# Reading a nanobody interface, mutation by mutation

Our target was a DUF4136 domain-containing protein from unclassified Desulfobulbaceae: MFKAKYFLPLFFVLFFLCSCGHKAAMVSSWVDSSGPDYHACDVLVIGVSKSEVVAKLWEAIFVEQFSAAGVQASANSVVIGHVPEPDRRSVEAAIQKAGAATVLITHVIDSSAETSTRPGFIRYEPGGFSHSLYGYYGRTYRAVYTPPLDVTRTTIRLETNLYDVAAARLIWSAQTEVRNPKLLRTDFGRVVGLLMTDMNKQGLLP

Our starting binder was this nanobody: DVQLQESGGGLVQAGGSLRLSCAASGSISSHFILGWWRQAPGKEREFVARIMNDGSTLLADSVKGRFTISIDSAENTLALQMNRLKPEDTAVYYCFAMRGLLYWGQGTQVTVSS

Predicted structure:
Amino acid sequence: MFKAKYFLPLFFVLFFLCSCGHKAAMVSSWVDSSGPDYHACDVLVIGVSKSEVVAKLWEAIFVEQFSAAGVQASANSVVIGHVPEPDRRSVEAAIQKAGAATVLITHVIDSSAETSTRPGFIRYEPGGFSHSLYGYYGRTYRAVYTPPLDVTRTTIRLETNLYDVAAARLIWSAQTEVRNPKLLRTDFGRVVGLLMTDMNKQGLLP
Amino acid sequence: DVQLQESGGGLVQAGGSLRLSCAASGSISSHFILGWWRQAPGKEREFVARIMNDGSTLLADSVKGRFTISIDSAENTLALQMNRLKPEDTAVYYCFAMRGLLYWGQGTQVTVSS
């Protein structure tokens, strides 16, 4: 079998490396240091969204990552069904049904779209064109202007809060940003990974 | 994209020991969480153990005192040392790693005979 397999893997690796970029960032976090040592445990996960698909995906990814860390968690959409705008009554019902000790809620706090212009640039190419019928006799160089390109960037700012149910207290809060989200498992997984990392750093995971 | 490969499974008598290894396609110490789950026939997957990048560990109550999880940085592997094995430990053992995303291995069979 000839070397075709070595060329294919190398080509794919280079292509993937060129496409890697940061889409998610931790903006800030806060933890309650004035009370007892709280932990994320028996977590009810609530993704606030009018889109059922978005809420379910966010909740499922968070539950999956809690489970990998050895923390029991439940998706709000599984416990009581999707609620587009959770209120006190729906949250209390989900807490009781799930037997939750803590609640993790994520919602959008800002959504912005910024259009930026990539600068145009000039390069010189041989084979410029004369305005006359007889202008072919000399090679001419002309400036080739690549016009500015308008690029729209979408940034979604999320707030994720962790509450202790028994104390009815906010025990941790974090803000994250996602640039140009495509509602993919990988995009949400990156954000959830940042949040899980911060919760561990703050001593909130077992 | 992370690829995980388990090894070290097999058949062992009750009371025996096995050591599972998990190799990752990249630096294993760069993952936030590494660990093991298992699935017995006809049962749901269950948590076994995990280790975080700060070295903190958590083991399921059913395996505490018998199993030890560790990272071997020199070999670039995650290890699960399983001592005093019981027939109830018979399962397919899956390695997992989390670095922004959660990745799973293919699994390795562990069989403990009475």

The site comprised one helical stretch of the target, from Glu64 to Ala69, another from Arg185 to Lys201, and the loop residues Gly70, Leu205 and Pro206. Numbering here is sequential along each chain and follows no antibody convention.

All structures and binding effects were computed, and it would take experiments to confirm them. Every mutation was in the nanobody, and each mutant was compared with its parent, the best design up to that point.

## Asparagine in place of Phe32

With asparagine in place of Phe32, in CDR1, predicted affinity increased greatly. The phenylalanine had only grazed target Thr197, whereas the asparagine hydrogen-bonded to the backbone of target Gly193. A small polar group with a partner probably served better than a large ring with little to rest on. This mutant became the parent.

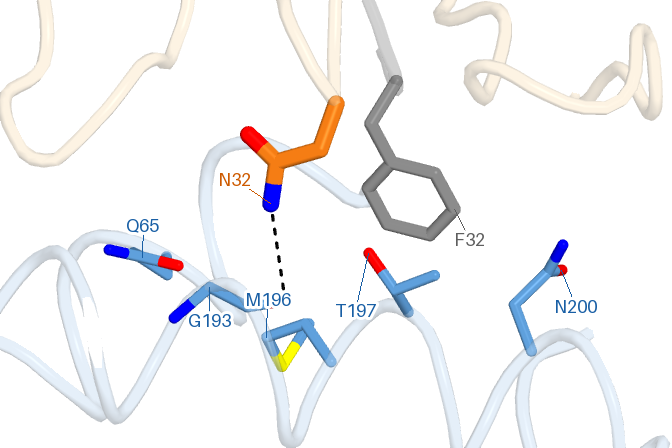
Asparagine (orange) in place of Phe32 (gray), with target residues in blue, including Gly193 and Thr197. The close-ups each come from a single predicted structure, whose polar contacts are dashed; the text counts only contacts that most of the models share.

## Lysine in place of Leu58, isoleucine in place of Leu102

Lysine in place of Leu58 in CDR2, together with isoleucine in place of Leu102 in CDR3, sharply decreased predicted affinity. Leu58 had rested against target Gly70 and Pro206; lysine kept the proline contact and hydrogen-bonded to the glycine backbone. Isoleucine retained target Glu64 and added Gln65.

Elsewhere, binder Ile33 traded target Ala69 for Met196, and binder Trp37 engaged target Ala68. These contacts did not explain the loss, and neither mutation could be blamed alone.

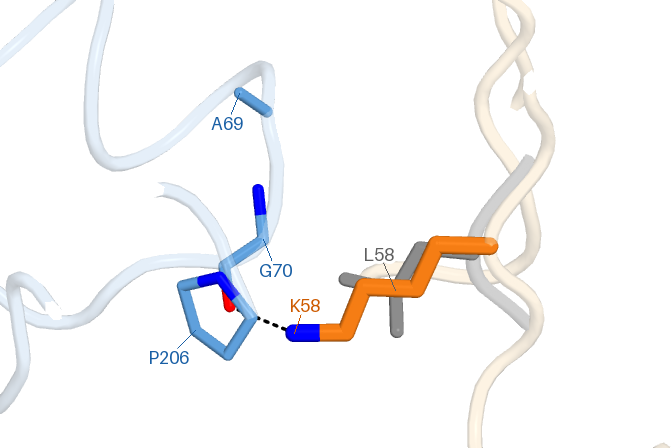
Lysine in place of Leu58, beside target Ala69, Gly70 and Pro206.

## Tryptophan in place of Met52

Tryptophan in place of Met52, in CDR2, decreased predicted affinity. Methionine had leaned on target Asn200. Tryptophan kept that contact, added a hydrogen bond to it, and reached target Met196, Thr197 and Leu205. The bulky ring may have carried a cost that its contacts did not reveal.

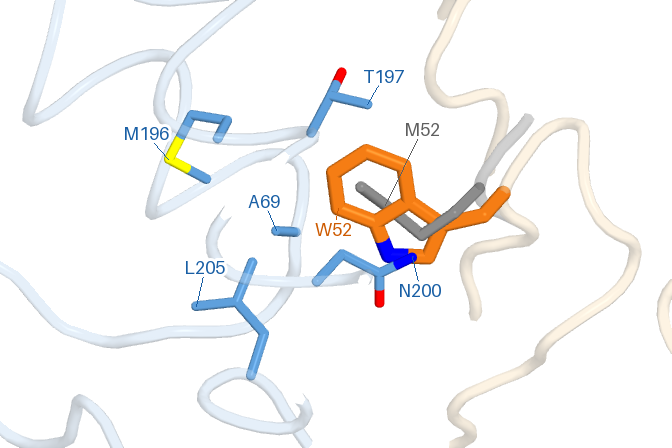
Tryptophan in place of Met52, among target Met196, Thr197, Asn200 and Leu205.

## Leucine in place of Met52

With leucine in place of Met52, predicted affinity decreased steeply. Leucine still met target Asn200, but binder Leu58 lost its contact with target Pro206. Perhaps a branched side chain fitted less easily than flexible methionine and disturbed its CDR2 neighbours.

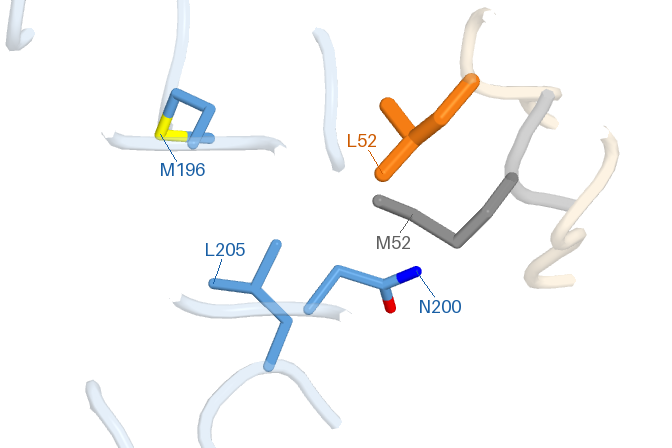
Leucine in place of Met52, near target Met196, Asn200 and Leu205.

## Leucine in place of Arg50

Leucine in place of Arg50, also in CDR2, brought a large decrease in predicted affinity. Arginine had lain against target Ala69 and hydrogen-bonded to the backbones of both Ala69 and Pro206, bridging separate parts of the target chain. A leucine side chain cannot make such bonds. That was a plausible cause, although the mutant could not be placed reliably on the target.

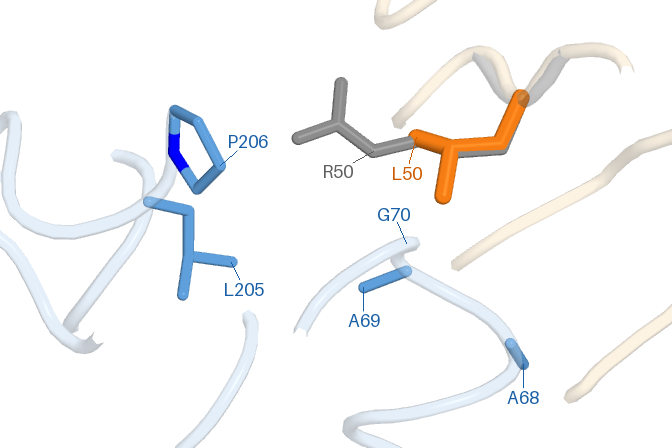
Leucine in place of Arg50, overlaid on the parent's pose near target Ala69 and Pro206.

## Histidine in place of Met52

Histidine in place of Met52 greatly decreased predicted affinity. The parent's methionine had touched target Asn200, but the mutant's arrangement was too uncertain to compare. A rigid, more polar ring may have been a poor match for the nearby hydrophobic surface.

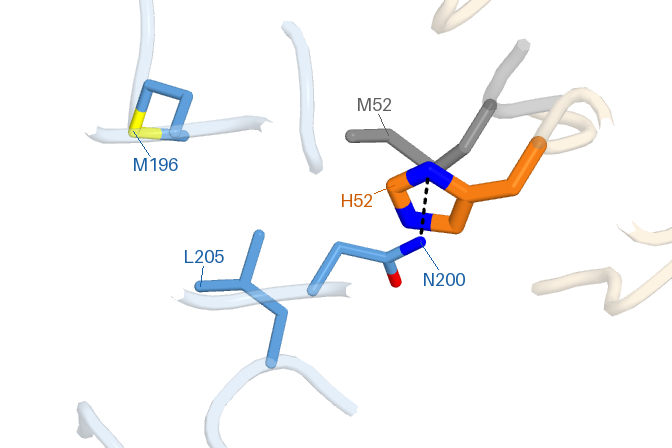
Histidine in place of Met52, with target Met196, Asn200 and Leu205.

## Leucine in place of Ser56

When leucine stood in place of Ser56 in CDR2, predicted affinity decreased. Serine's hydrogen bond to target Asn200 gave way to glancing contacts with Asn200, Leu205 and Pro206. Binder Met52 gained contact with target Leu205, apparently too little to repay the lost bond.

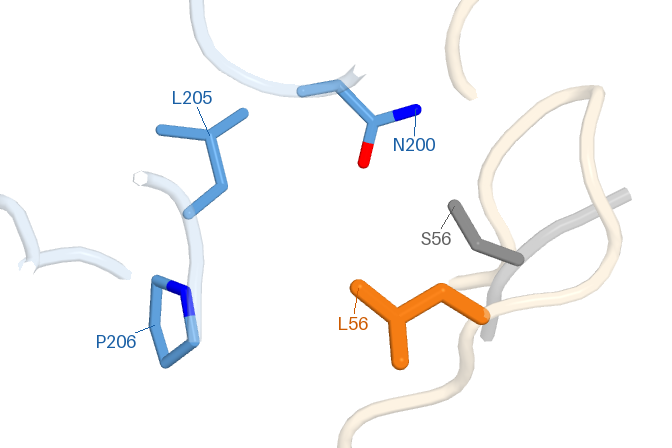
Leucine in place of Ser56, near target Asn200, Leu205 and Pro206.

## Phenylalanine in place of Met98

In CDR3, phenylalanine in place of Met98 decreased predicted affinity by a wide margin. Like methionine, it lay against target Gln65, and it also reached target Gly193. No lost contact accounted for the result, though a stiff ring might have fitted awkwardly between the helices.

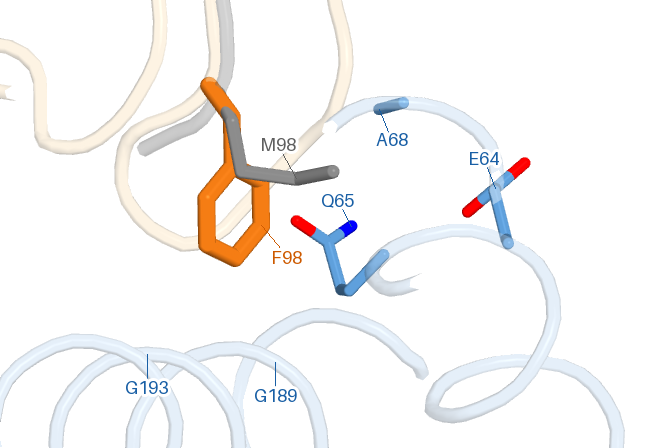
Phenylalanine in place of Met98, with target residues including Gln65 and Gly193.

## Methionine in place of Arg50, arginine in place of Gly100

This mutant combined methionine in place of Arg50 with arginine in place of Gly100, and predicted affinity decreased sharply. No dependable arrangement emerged. Methionine could not supply Arg50's hydrogen bonds to the target backbone. Gly100, in CDR3, had skimmed target Gln65, Arg185, Gly189 and Arg190, so arginine there risked charge repulsion. Either mutation could have done the damage.

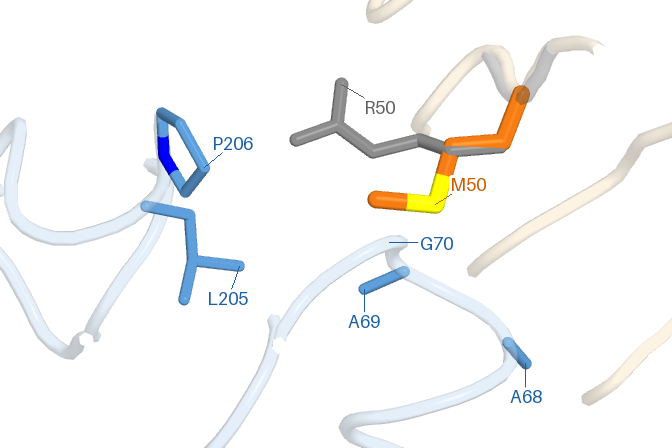
Methionine in place of Arg50, overlaid on the parent's pose beside target Ala69 and Pro206.

## Tryptophan in place of Phe96, histidine in place of Leu102

Pairing tryptophan in place of Phe96 with histidine in place of Leu102 produced a large decrease in predicted affinity. In the parent's CDR3, Phe96 had covered target Ala68 and Leu102 had rested on target Glu64. The mutant's placement was uncertain, and the effects of extra bulk and extra polarity could not be separated.

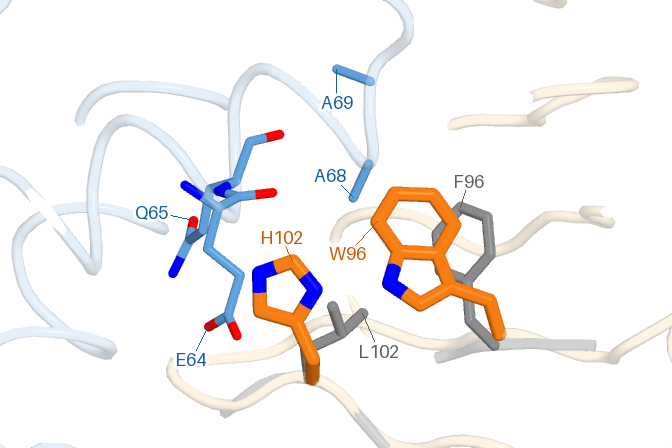
Tryptophan in place of Phe96 and histidine in place of Leu102, overlaid on the parent's pose near target Glu64 and Ala68.

## Glutamate in place of Met98, asparagine in place of Leu101

With glutamate in place of Met98 and asparagine in place of Leu101, predicted affinity decreased greatly. Glutamate kept the contact with target Gln65 and added a hydrogen bond. Asparagine, however, only brushed target Arg185 and Thr186, where leucine had packed, and binder Leu102 lost target Glu64. Even polar target residues offer carbon surfaces, and the pair probably gave up useful packing against them.

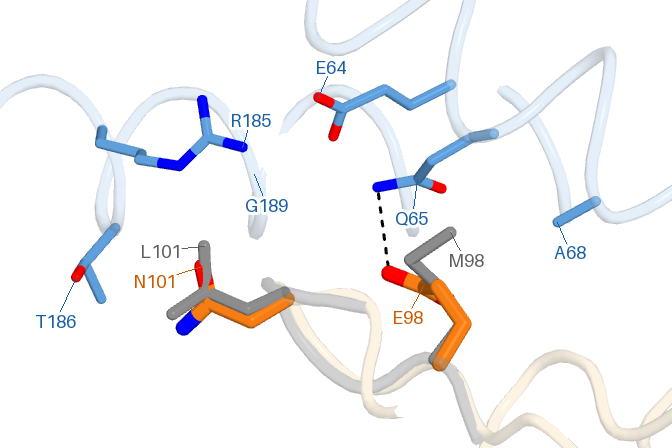
Glutamate in place of Met98 and asparagine in place of Leu101, near target Gln65, Arg185 and Thr186.

## Asparagine in place of Leu58

Asparagine in place of Leu58 caused a steep decrease in predicted affinity. Leucine had covered target Gly70 and Pro206, while the mutant gave no trustworthy geometry. A short polar side chain may have offered too little hydrocarbon to the proline ring.

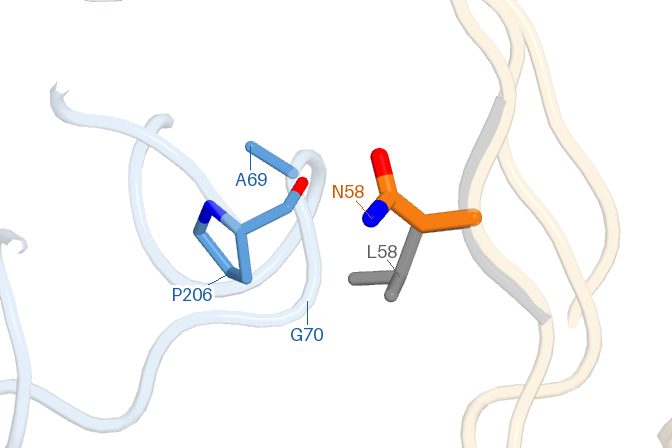
Asparagine in place of Leu58, overlaid on the parent's pose beside target Gly70 and Pro206.

## Serine in place of Gly100

Serine in place of Gly100 increased predicted affinity. Where glycine had only skimmed the surface, serine settled against target Thr186, Gly189 and Arg190. No new hydrogen bond appeared, so the gain probably came from filling a small gap or steadying CDR3. This mutant, carrying Asn32 and Ser100, became the parent.

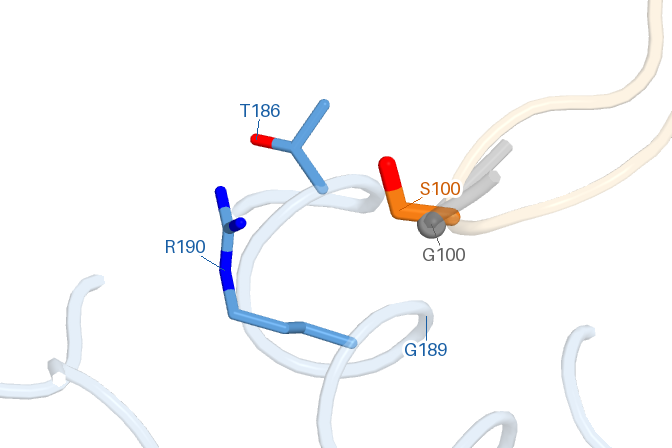
Serine in place of Gly100, with target Thr186, Gly189 and Arg190.

## Arginine in place of Leu58

Arginine in place of Leu58 left predicted affinity essentially unchanged. It preserved leucine's contact with target Pro206, plausibly through its long hydrocarbon stem, and hydrogen-bonded to the backbone of target Gly70. Binder Trp37 engaged target Ala68, binder Ile33 traded target Ala68 and Ala69 for Met196, and binder Met98 lost target Glu64. Gains and losses may have cancelled, and Leu58 stayed.

Lysine had made similar contacts here, which hinted, without proving it, that its companion Ile102 contributed to that earlier loss.

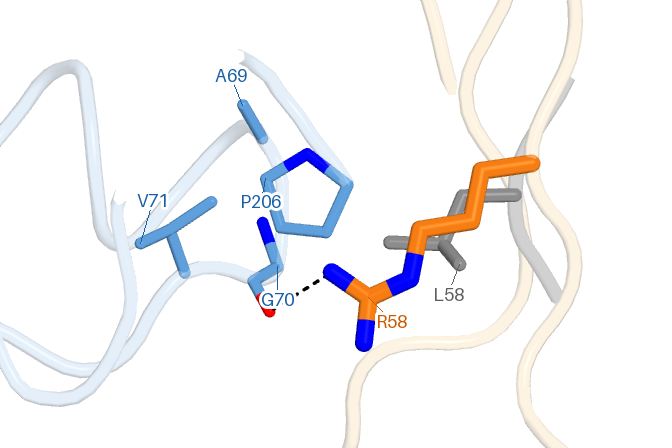
Arginine in place of Leu58, near target Ala69, Gly70, Val71 and Pro206.

## Glutamine in place of Asp54

With glutamine in place of Asp54 in CDR2, predicted affinity decreased sharply. Aspartate had hydrogen-bonded to target Asn200, whereas glutamine found no lasting contact. Glutamine can form hydrogen bonds too, so aspartate's shorter reach or its charge probably mattered.

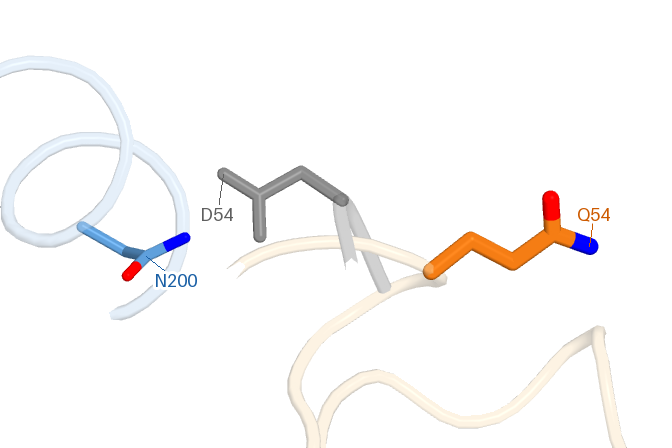
Glutamine in place of Asp54, with target Asn200.

## Aspartate in place of Ser29

Aspartate in place of Ser29, in CDR1, made no appreciable difference to predicted affinity. Neither residue held a steady contact with the target, which likely left the new charge with little to do. The parent was retained.

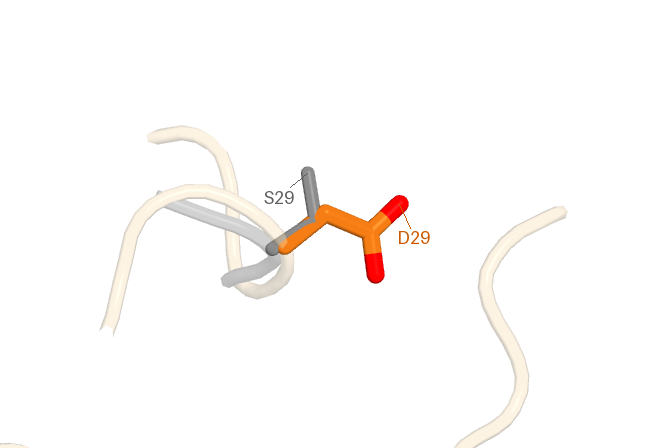
Aspartate in place of Ser29, with no target residue close enough to draw.

## Phenylalanine in place of Ile33 and of Met52

Phenylalanine in place of both Ile33 and Met52 increased predicted affinity. In CDR1, Phe33 kept isoleucine's contacts with target Ala68 and Ala69 and added Gln65 and Met196. Phe52 extended beyond target Asn200 to Met196, Thr197 and Leu205. Binder Asn32 gained packing against target Gly193 and binder Trp37 engaged target Ala68, while binder Met98 and Ser100 lost target Glu64 and Gly189, respectively.

Together, the rings plausibly covered the hydrophobic surface spanning the helices. Neither was tested alone, and tryptophan at position 52 had reached the same residues yet fared worse than its parent, so the credit belonged to the pair. Both were kept.

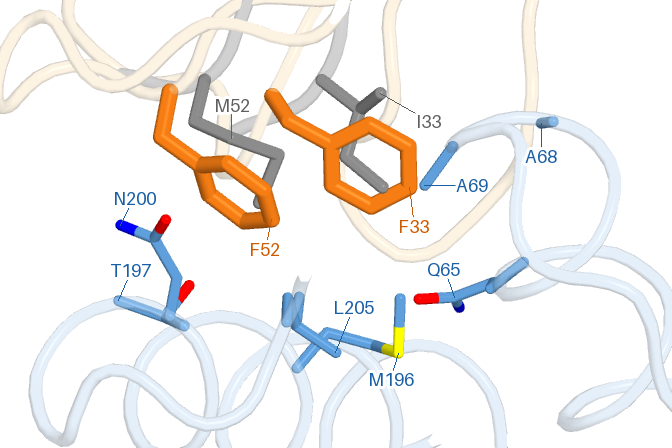
Phenylalanine in place of Ile33 and of Met52, with target residues including Ala68, Ala69, Met196 and Leu205.

## The resulting design

The best design carried Asn32, Phe33, Phe52 and Ser100, with a confidently modelled interface and predicted affinity far above the start: DVQLQESGGGLVQAGGSLRLSCAASGSISSHNFLGWWRQAPGKEREFVARIFNDGSTLLADSVKGRFTISIDSAENTLALQMNRLKPEDTAVYYCFAMRSLLYWGQGTQVTVSS

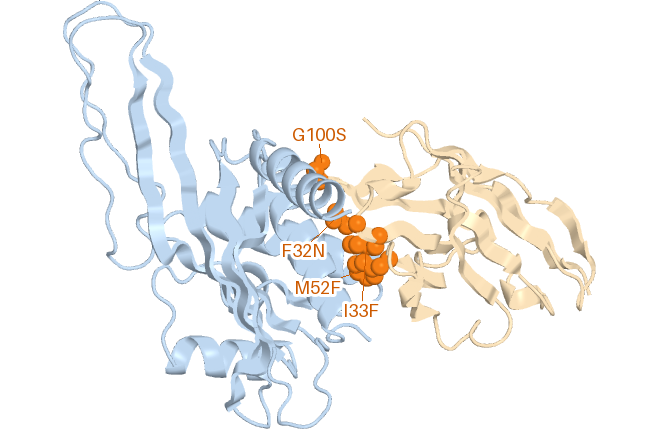
The whole final complex, with the target pale blue, the binder pale orange and the mutated side chains as orange spheres.

## What this target wanted from a binder

The predictions favored aromatic packing around target Ala68, Ala69, Gly70, Met196 and Leu205, supplied by binder Phe33, Phe52 and Phe96 and the framework residues Trp37 and Phe47. They also favored well-placed hydrogen bonds: binder Arg50 to the target backbone at Ala69 and Pro206, binder Asp54 and Ser56 to target Asn200, and binder Asn32, whose partner in the final model was target Thr197.

In CDR3, the preference was for a small serine at 100, with hydrophobic Met98, Leu101 and Leu102 around it. Binder position 58 accepted leucine or arginine, both able to lie against target Pro206.

The predictions argued against replacing Arg50, Asp54 or Ser56, against asparagine at 58 or phenylalanine at 98, and against leucine, histidine or tryptophan at 52. Extra contacts alone were an unreliable guide, since several mutants touched more of the target and still lost predicted affinity.